The target is an ArsR family DNA-binding transcriptional regulator from Rhodobacterales.

Target sequence: MTTRIDTAPEDTETDAVFAALAHTSRRRMLDHVRDTPGITVGALAAKFDTSRITVLNHLSVLTDAGLILSEKDGRTRKLFLNAAPMHAIQRRWIDAYGAYWAEQTLTLKDLAEAAFYSSNKDQTS

Starting binder sequence: SEEELEKLSPEELNILFTFQNAVFAFLVSGLEEGEFEQYKDNPELFKALKKFAKNEEYQERAVSIFYRFFQGKLSPAEHLEEMMEIYKELAQ

The two are predicted to dock like this:
């Protein structure tokens, strides 16, 4: 059933992103890096009640997946979020559902906008 | 299956899409748990989302569902059906 022909290079990158997201601690690390661009590895590690080795292993998974970029600044490493792989996955998600529900007379975007933003247009002049 | 989705009212289907979208944003797009407050006017949905954010097992199930969808192993309908099962468990 499964063949290697169906595995494209971008599917491999997608695999790495989802593997990285499959752990709560890694998602919390992404949150901290998003909230504090340039946070050092030491400062990030201090936010977790686990060994520094464990934090570094998680960071390795995140950097290998392309979700965190590190920049050496002297003796420290500063961390930055790379949102591009997540944006690419989000766009594919929206496109796949948009295509499906266009065939079924509904669109995911219309439903999401109705649910997320509600009928608040009266509040804008 | 598709039969279970066909039994949903338009309102129920809209709630399920909203749950699925919020979960996707939380897991993939970095939506913060505090942003679920925007759904507080739908108490069942809001409670399910709060439970989801606190439960690693459900989060891992959802990541697996998204991953299989992006591998081409799930149609959009099949994906929605699996998310409906999570929603129903959390809404209990």
């Amino acid at each position: 059933m499964t063949t290697r022909i169906d595995t494209a290079p971008e599917d491999t990158e997608t695999d790495a992103v989802f593997a990285a997201l499959a752990h709560t601690s890694r998602r919390r690390m992404l949150d901290h890096v998003r909230d504090t661009p340039g946070i050092t590895v030491g400062a990030l590690a201090a936010k977790f009640d686990t060994s520094r080795i464990t934090v570094l292993n998680h960071l390795s998974v995140l950097t290998d997946a392309g979700l965190i970029l590190s920049e050496k600044d002297g003796r420290t490493r500063k961390l930055f979020l790379n949102a591009a792989p997540m944006h690419a996955i989000q766009r594919r998600w929206i496109d796949a559902y948009g295509a499906y529900w266009a065939e079924q007379t509904l669109t995911l975007k219309d439903l999401a906008e109705a649910a997320f933003y509600s009928s608040n247009k009266d509040q804008t002049s | 299956s598709e039969e279970e989705l066909e039994k949903l009212s338009p309102e129920e289907l809209n709630i399920l899409f909203t749950f699925q979208n919020a979960v996707f944003a939380f897991l993939v797009s970095g939506l913060e748990e505090g942003e679920f407050e925007q759904y507080k006017d739908n108490p069942e949905l809001f409670k399910a989302l709060k439970k989801f954010a606190k439960n690693e097992e459900y989060q891992e199930r959802a990541v697996s569902i998204f991953y299989r969808f992006f591998q081409g192993k799930l149609s959009p309908a099949e994906h929605l059906e699996e998310m409906m099962e999570i929603y129903k468990e959390l809404a209990q």

All structures and binding changes described here are computed predictions, not measurements.

## Mutant 1: E32V/V63A

E32V/V63A in the binder is predicted to disfavor binding. In the parent, the best design so far, Glu32 forms a salt bridge with target Arg34, though near the like-charged Asp35, and Val63 rests against target Ala22. Valine cannot form that bridge, and alanine offers less packing surface. The mutant cannot be placed reliably on the target and is discarded.

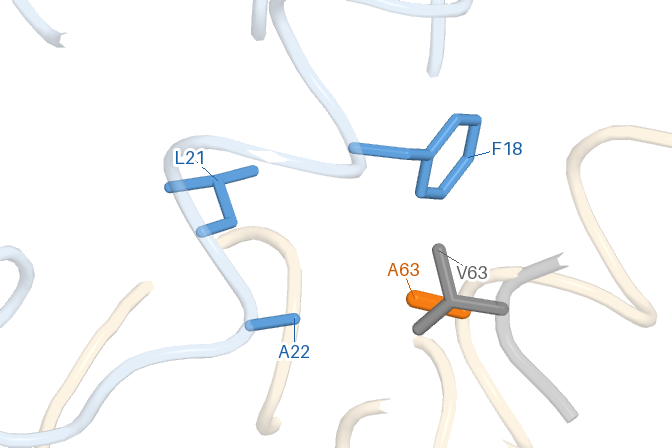
V63A beside target Phe18, Leu21 and Ala22, with the old side chain gray, the new one orange and target residues blue. Only one of the repeated predictions is pictured each time, with dashes for its possible hydrogen bonds; the text follows the consensus of the predictions, so the two can differ.

## Mutant 2: F70W/L80S

Given F70W/L80S, predicted binding drops. The parent's Phe70 nestles among target Phe18, Ile89, Arg92 and Trp93, while its Leu80 only grazes Tyr97. Tryptophan may be too bulky for that site, but no dependable complex emerges to show it. The parent stays.

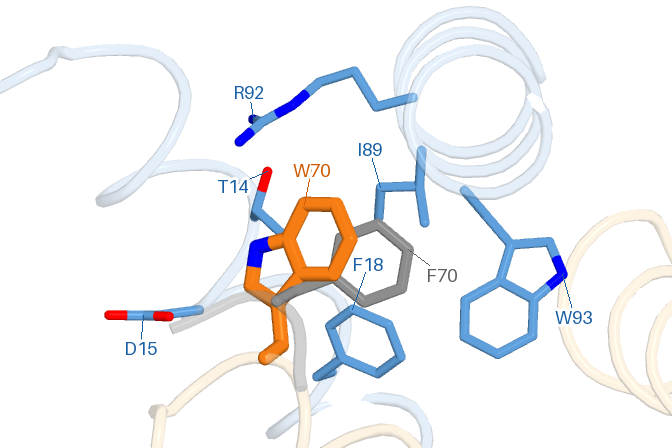
F70W among target Phe18, Ile89, Arg92 and Trp93.

## Mutant 3: Q20F/F69P

With Q20F/F69P, the binder is expected to bind less strongly. Its original Gln20 and Phe69 both lie against target Trp93 and Tyr97. Proline removes an aromatic ring and a backbone hydrogen bond donor from a helix, a plausible source of damage. The binding mode becomes uncertain, and both mutations are dropped.

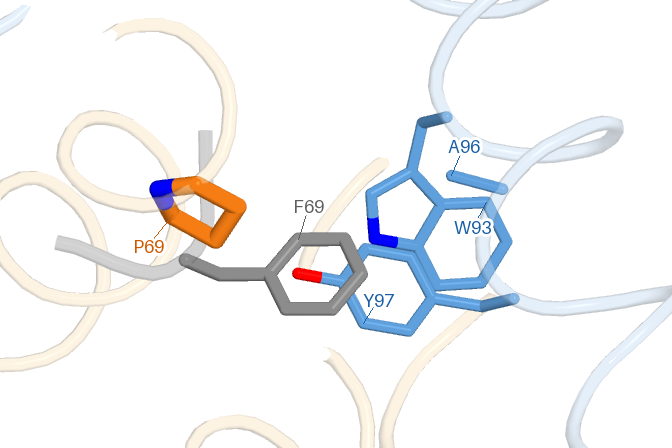
F69P near target Trp93, Ala96 and Tyr97.

## Mutant 4: E56T/Y67N

Next comes E56T/Y67N, and modelled binding worsens. In the parent, Glu56 touches target Thr24, and Tyr67 covers target Asp15 and Phe18. Both replacements are shorter and may fall short of these partners, although the model finds no convincing arrangement to inspect. Neither is kept.

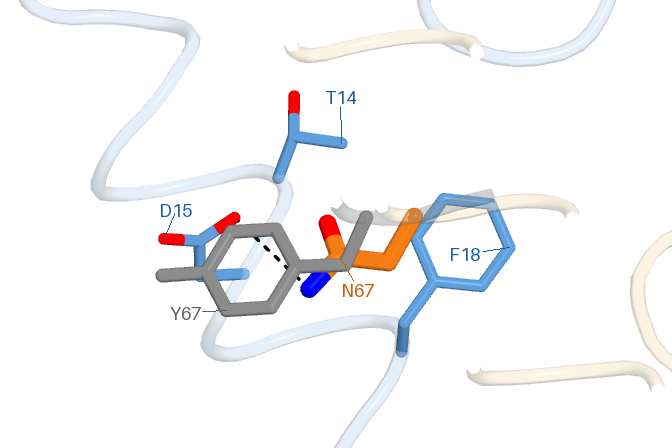
Y67N near target Thr14, Asp15 and Phe18.

## Mutant 5: Q20T/Q38K/E56H

According to the model, Q20T/Q38K/E56H decreases binding. The parent's Gln38 has no lasting target contact, so suspicion falls on Gln20, against target Trp93 and Tyr97, and Glu56, against target Thr24. With the mutant's placement unresolved, the cause remains open and the parent stands.

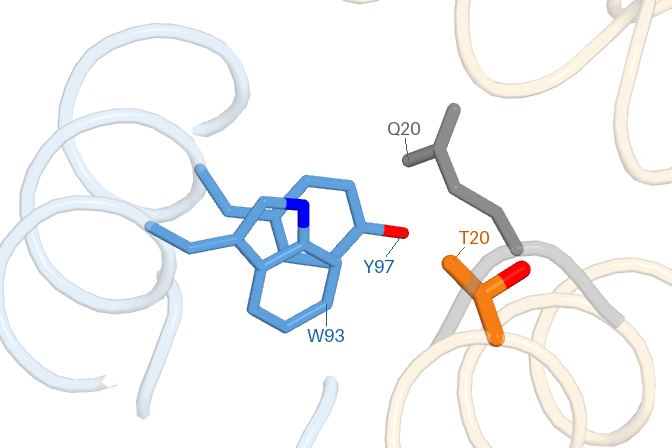
Q20T near target Trp93 and Tyr97.

## Mutant 6: F24V/P76R

F24V/P76R is computed to work against binding. The parent's Phe24 contacts target Ile89, Gln90 and Trp93, while Pro76 sits against target Tyr97 and Tyr100. A small valine and a long, charged arginine probably match these surfaces poorly. No reliable complex is predicted, and the mutant is set aside.

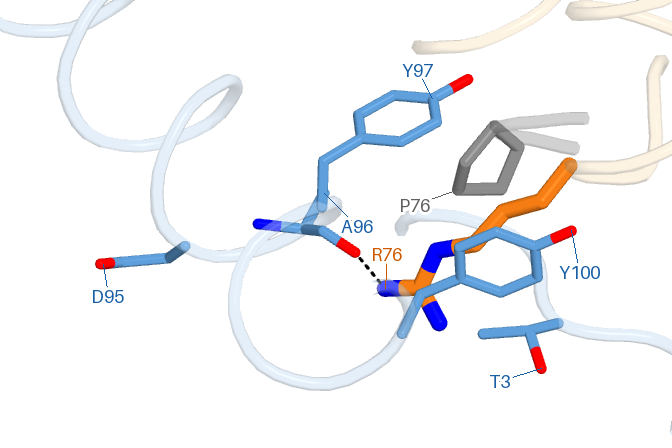
P76R near target Ala96, Tyr97 and Tyr100.

## Mutant 7: F17Q/L27I/S29F

Predicted binding rises with F17Q/L27I/S29F. Binder Phe29 trades serine's hydrogen bond to target Gln90 for packing against Met86, His87 and Gln90, plus a backbone hydrogen bond to Arg34. Binder Gln17 keeps target Trp101 but loses Tyr97, and Ile27 still touches target Arg27. The broader coverage at position 29 may explain the gain, though it is not tested alone. This mutant becomes the parent.

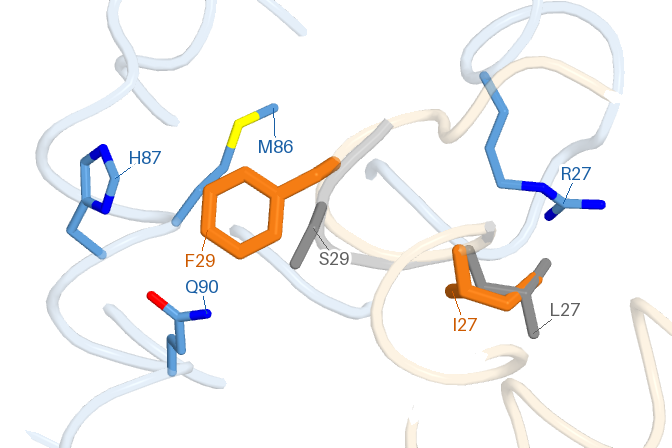
S29F and L27I with target Arg27, Met86, His87 and Gln90.

## Mutant 8: Q59T/L80H

Carrying Q59T/L80H, the binder is expected to bind far less strongly. The parent's Gln59 hydrogen-bonds to target Arg27, and its Leu80 now leans on target Trp101. Threonine may lack the reach, and histidine brings polarity to a hydrophobic contact. The complex can no longer be modelled with confidence, so the parent is retained.

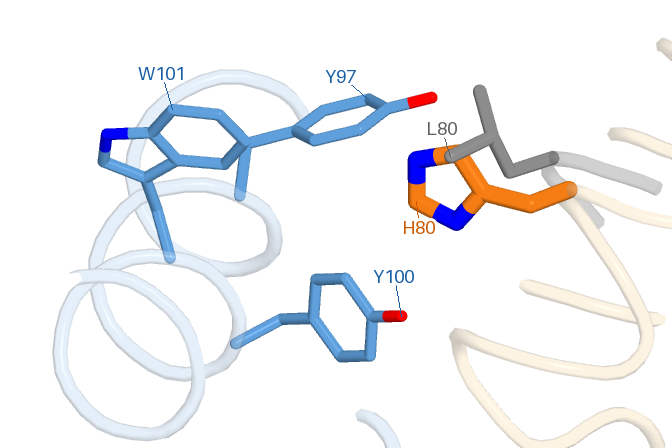
L80H near target Tyr97, Tyr100 and Trp101.

## Mutant 9: Q17N/E60N

For Q17N/E60N, modelled binding improves greatly. Binder Asn17 keeps glutamine's packing on target Trp101 and adds a hydrogen bond to it. Where Glu60 only brushed target Ala22 and Thr24, Asn60 hydrogen-bonds to target Arg27. The short amides seem well placed for these partners, and binder Leu80 also gains target Tyr97. Both mutations carry forward.

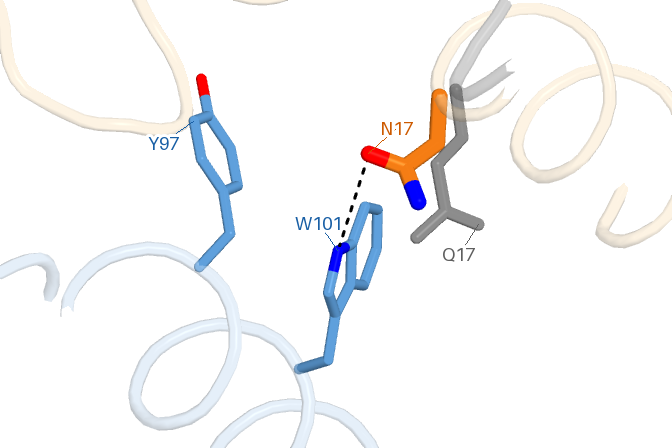
Q17N beside target Tyr97 and Trp101.

## Mutant 10: V28L/E56D

The model indicates that V28L/E56D increases binding. Binder Val28 touched only target Met86, whereas the longer leucine also reaches Ile89 and Gln90, although binder Phe24 gives up Gln90. Asp56 preserves glutamate's contact with target Thr24 and its salt bridge to Arg28. Leucine's reach is the likelier explanation, and the pair joins the parent.

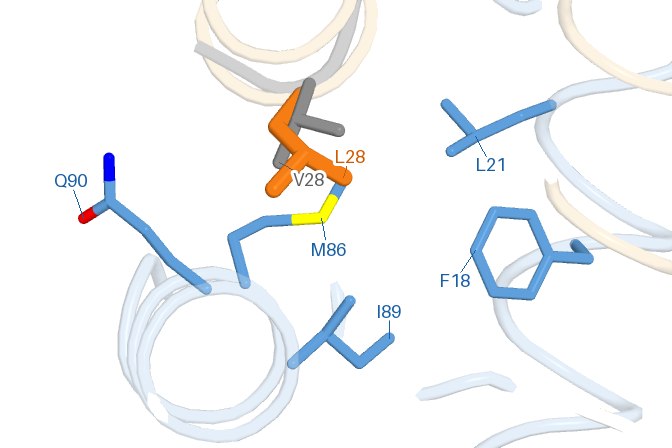
V28L among target Met86, Ile89 and Gln90.

## Mutant 11: F70W/A77V

F70W/A77V is predicted to disfavor binding strongly. Binder Trp70 keeps most of phenylalanine's neighbors but loses target Ile5, while Val77 touches target Tyr100 as alanine did. Hydrogen bonds from binder Gln20 to Tyr97 and from Lys73 to Arg4 disappear. Both mutants containing F70W fare worse, suggesting that the larger ring unsettles a snug fit. The parent stays.

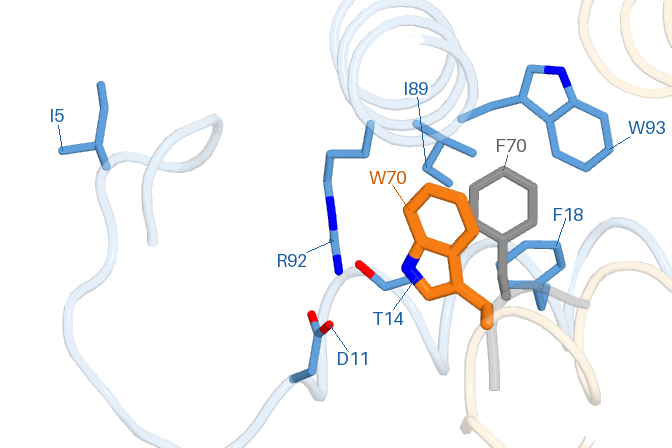
F70W among target Ile5, Thr14, Phe18, Ile89, Arg92 and Trp93.

## Mutant 12: N21H/Y67I/G72I

Given N21H/Y67I/G72I, computed binding falls sharply. Binder His21 preserves asparagine's hydrogen bond to target Trp93, but Ile67 retains only Phe18, losing tyrosine's bond to Asp15. Target Arg4 loses its backbone hydrogen bonds with binder positions 72 and 73 and its salt bridge with Glu78. The loop may need glycine's flexibility to hold this arginine. The mutant is discarded.

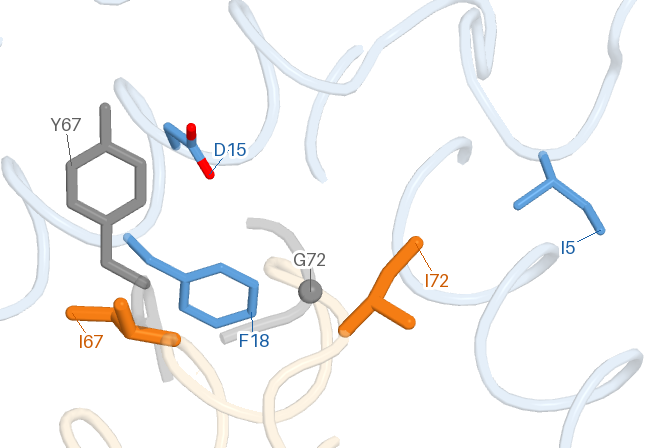
Y67I and G72I with target Ile5, Asp15 and Phe18.

## Mutant 13: E32D/A77Q

With E32D/A77Q, the binder should bind about as strongly, by prediction. Binder Glu32 no longer has a steady partner in this parent, and aspartate finds none either. Gln77 rests on target Tyr100 just as alanine did. These positions appear tolerant, and the parent is unchanged.

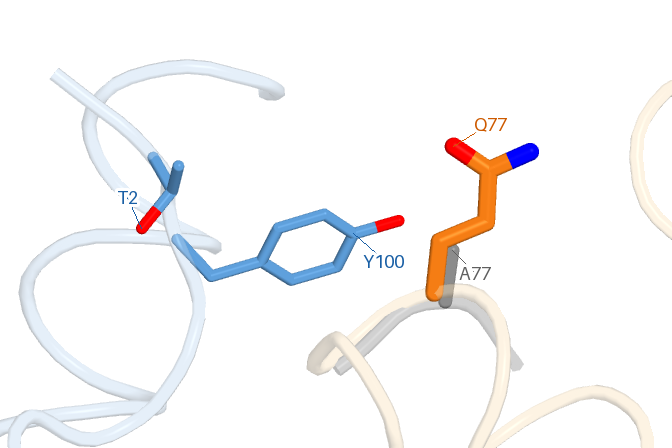
A77Q near target Thr2 and Tyr100.

## Mutant 14: V63M/P76V

In the case of V63M/P76V, predicted binding worsens. Binder Met63 keeps target Leu21 but exchanges Ala22 for Phe18. Val76 retains proline's packing and adds target Ala96, while its backbone hydrogen bond moves from Tyr97 to Thr3. Binder Phe69 loses Ala96, and Lys73 loses Arg4. These trades do not clearly explain the decline, and neither mutation is kept.

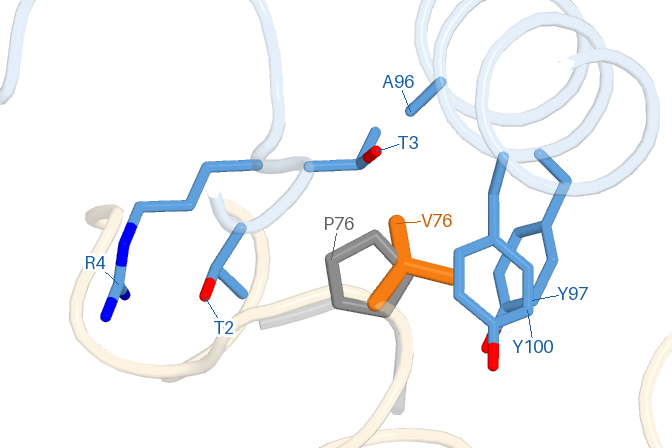
P76V among target Thr3, Ala96, Tyr97 and Tyr100.

## Mutant 15: Q20A/Y67K

According to the model, Q20A/Y67K weakens binding. Binder Ala20 scarcely reaches target Trp93 and Tyr97 and cannot make glutamine's hydrogen bond. Lys67 keeps target Phe18 but, despite its positive charge, forms no salt bridge with Asp15. Binder Pro76 also loses Thr3 and Tyr97. Opposite charge alone seems a poor substitute for tyrosine's fit, and the parent stands.

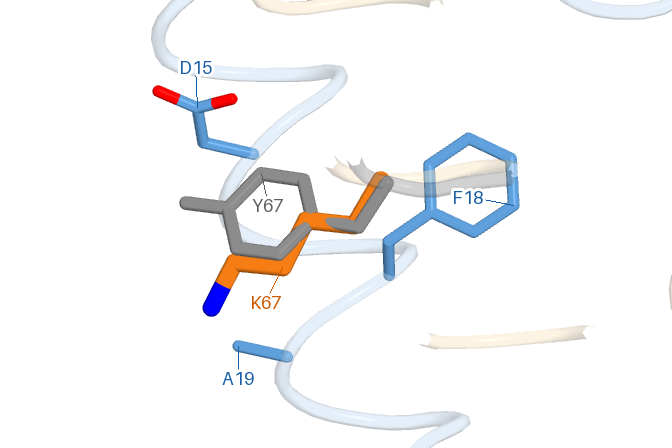
Y67K near target Asp15, Phe18 and Ala19.

## Mutant 16: L28I/L80F

L28I/L80F has an unfavorable predicted effect on binding. Binder Ile28 keeps target Met86 but swaps Ile89 and Gln90 for Phe18. Phe80 gains a backbone hydrogen bond to target Tyr97, yet of leucine's three aromatic packing partners it retains only Trp101. The hydrogen bonds from binder Gln20 and Tyr67 also vanish. Shape appears to matter beyond hydrophobicity, and both leucines stay.

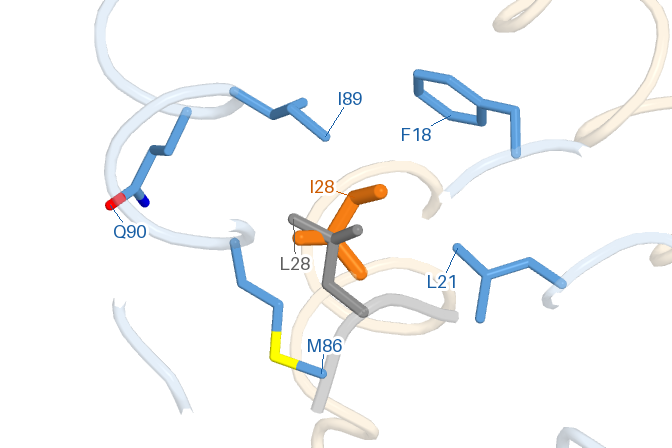
L28I among target Phe18, Met86, Ile89 and Gln90.

## Mutant 17: Y67W/A77I

Given Y67W/A77I, modelled binding stays about level. Like tyrosine, binder Trp67 covers target Phe18 and hydrogen-bonds to Asp15, and it also touches Ala19. Ile77 adds target Thr2 to its Tyr100 contact, while binder Asn17 loses its hydrogen bond to Trp101. Another aromatic donor seems acceptable at position 67, but the parent is retained.

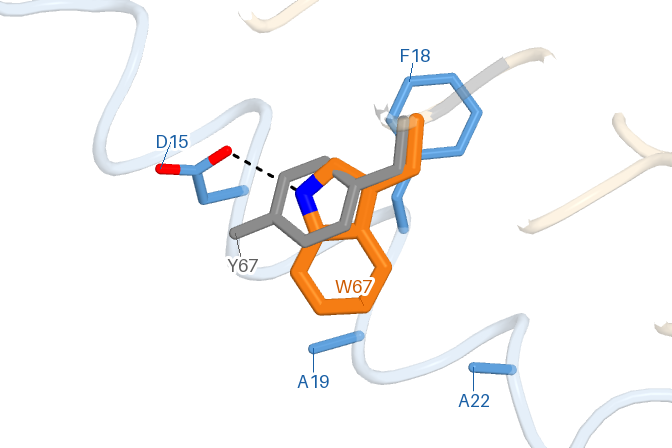
Y67W beside target Asp15, Phe18 and Ala19.

## What the predictions favor

The best design is mutant 10, which carries F17N/L27I/V28L/S29F/E56D/E60N. It has a confidently modelled interface and is predicted to bind far better than the start.

Final binder sequence: SEEELEKLSPEELNILNTFQNAVFAFILFGLEEGEFEQYKDNPELFKALKKFAKNDEYQNRAVSIFYRFFQGKLSPAEHLEEMMEIYKELAQ

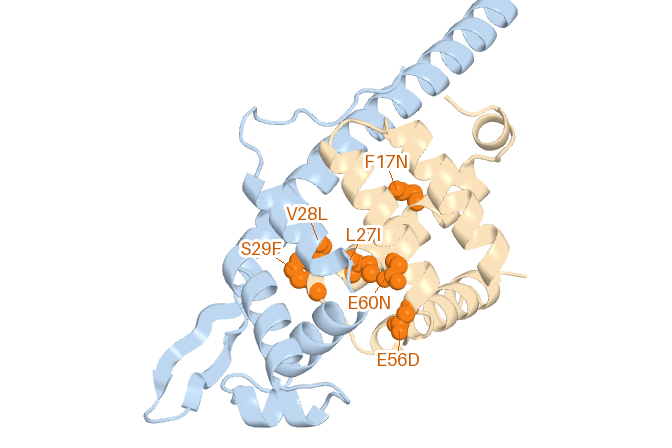
The final complex, with the target pale blue, the binder pale orange and side chains differing from the start as orange spheres.

Because mutations always come in groups, the preferences at single positions are inferences. The predictions favor a hydrophobic core, with binder Phe24, Phe66, Phe69 and Phe70 around target Trp93 and, between them, covering Phe18 and Ile89. Leu28 and Phe29 extend it over target Met86 and Gln90, while Pro76 and Leu80 meet target Tyr97 and Tyr100.

Around this core, the model favors well-placed polar groups: amides at binder positions 17, 20 and 60 for target Trp101, Tyr97 and Arg27, an acid at 56 for Arg28, and an aromatic hydrogen bond donor at 67 for Asp15. The binder's Gly72 loop and nearby Glu78 hold target Arg4. Positions 32 and 77 tolerate some change in the final design.

The predictions argue against tryptophan at binder position 70, proline at 69, bulk at 72, shrinking Gln20 or Phe24, nonaromatic residues at 67, and replacing Pro76 or the leucines at 28 and 80.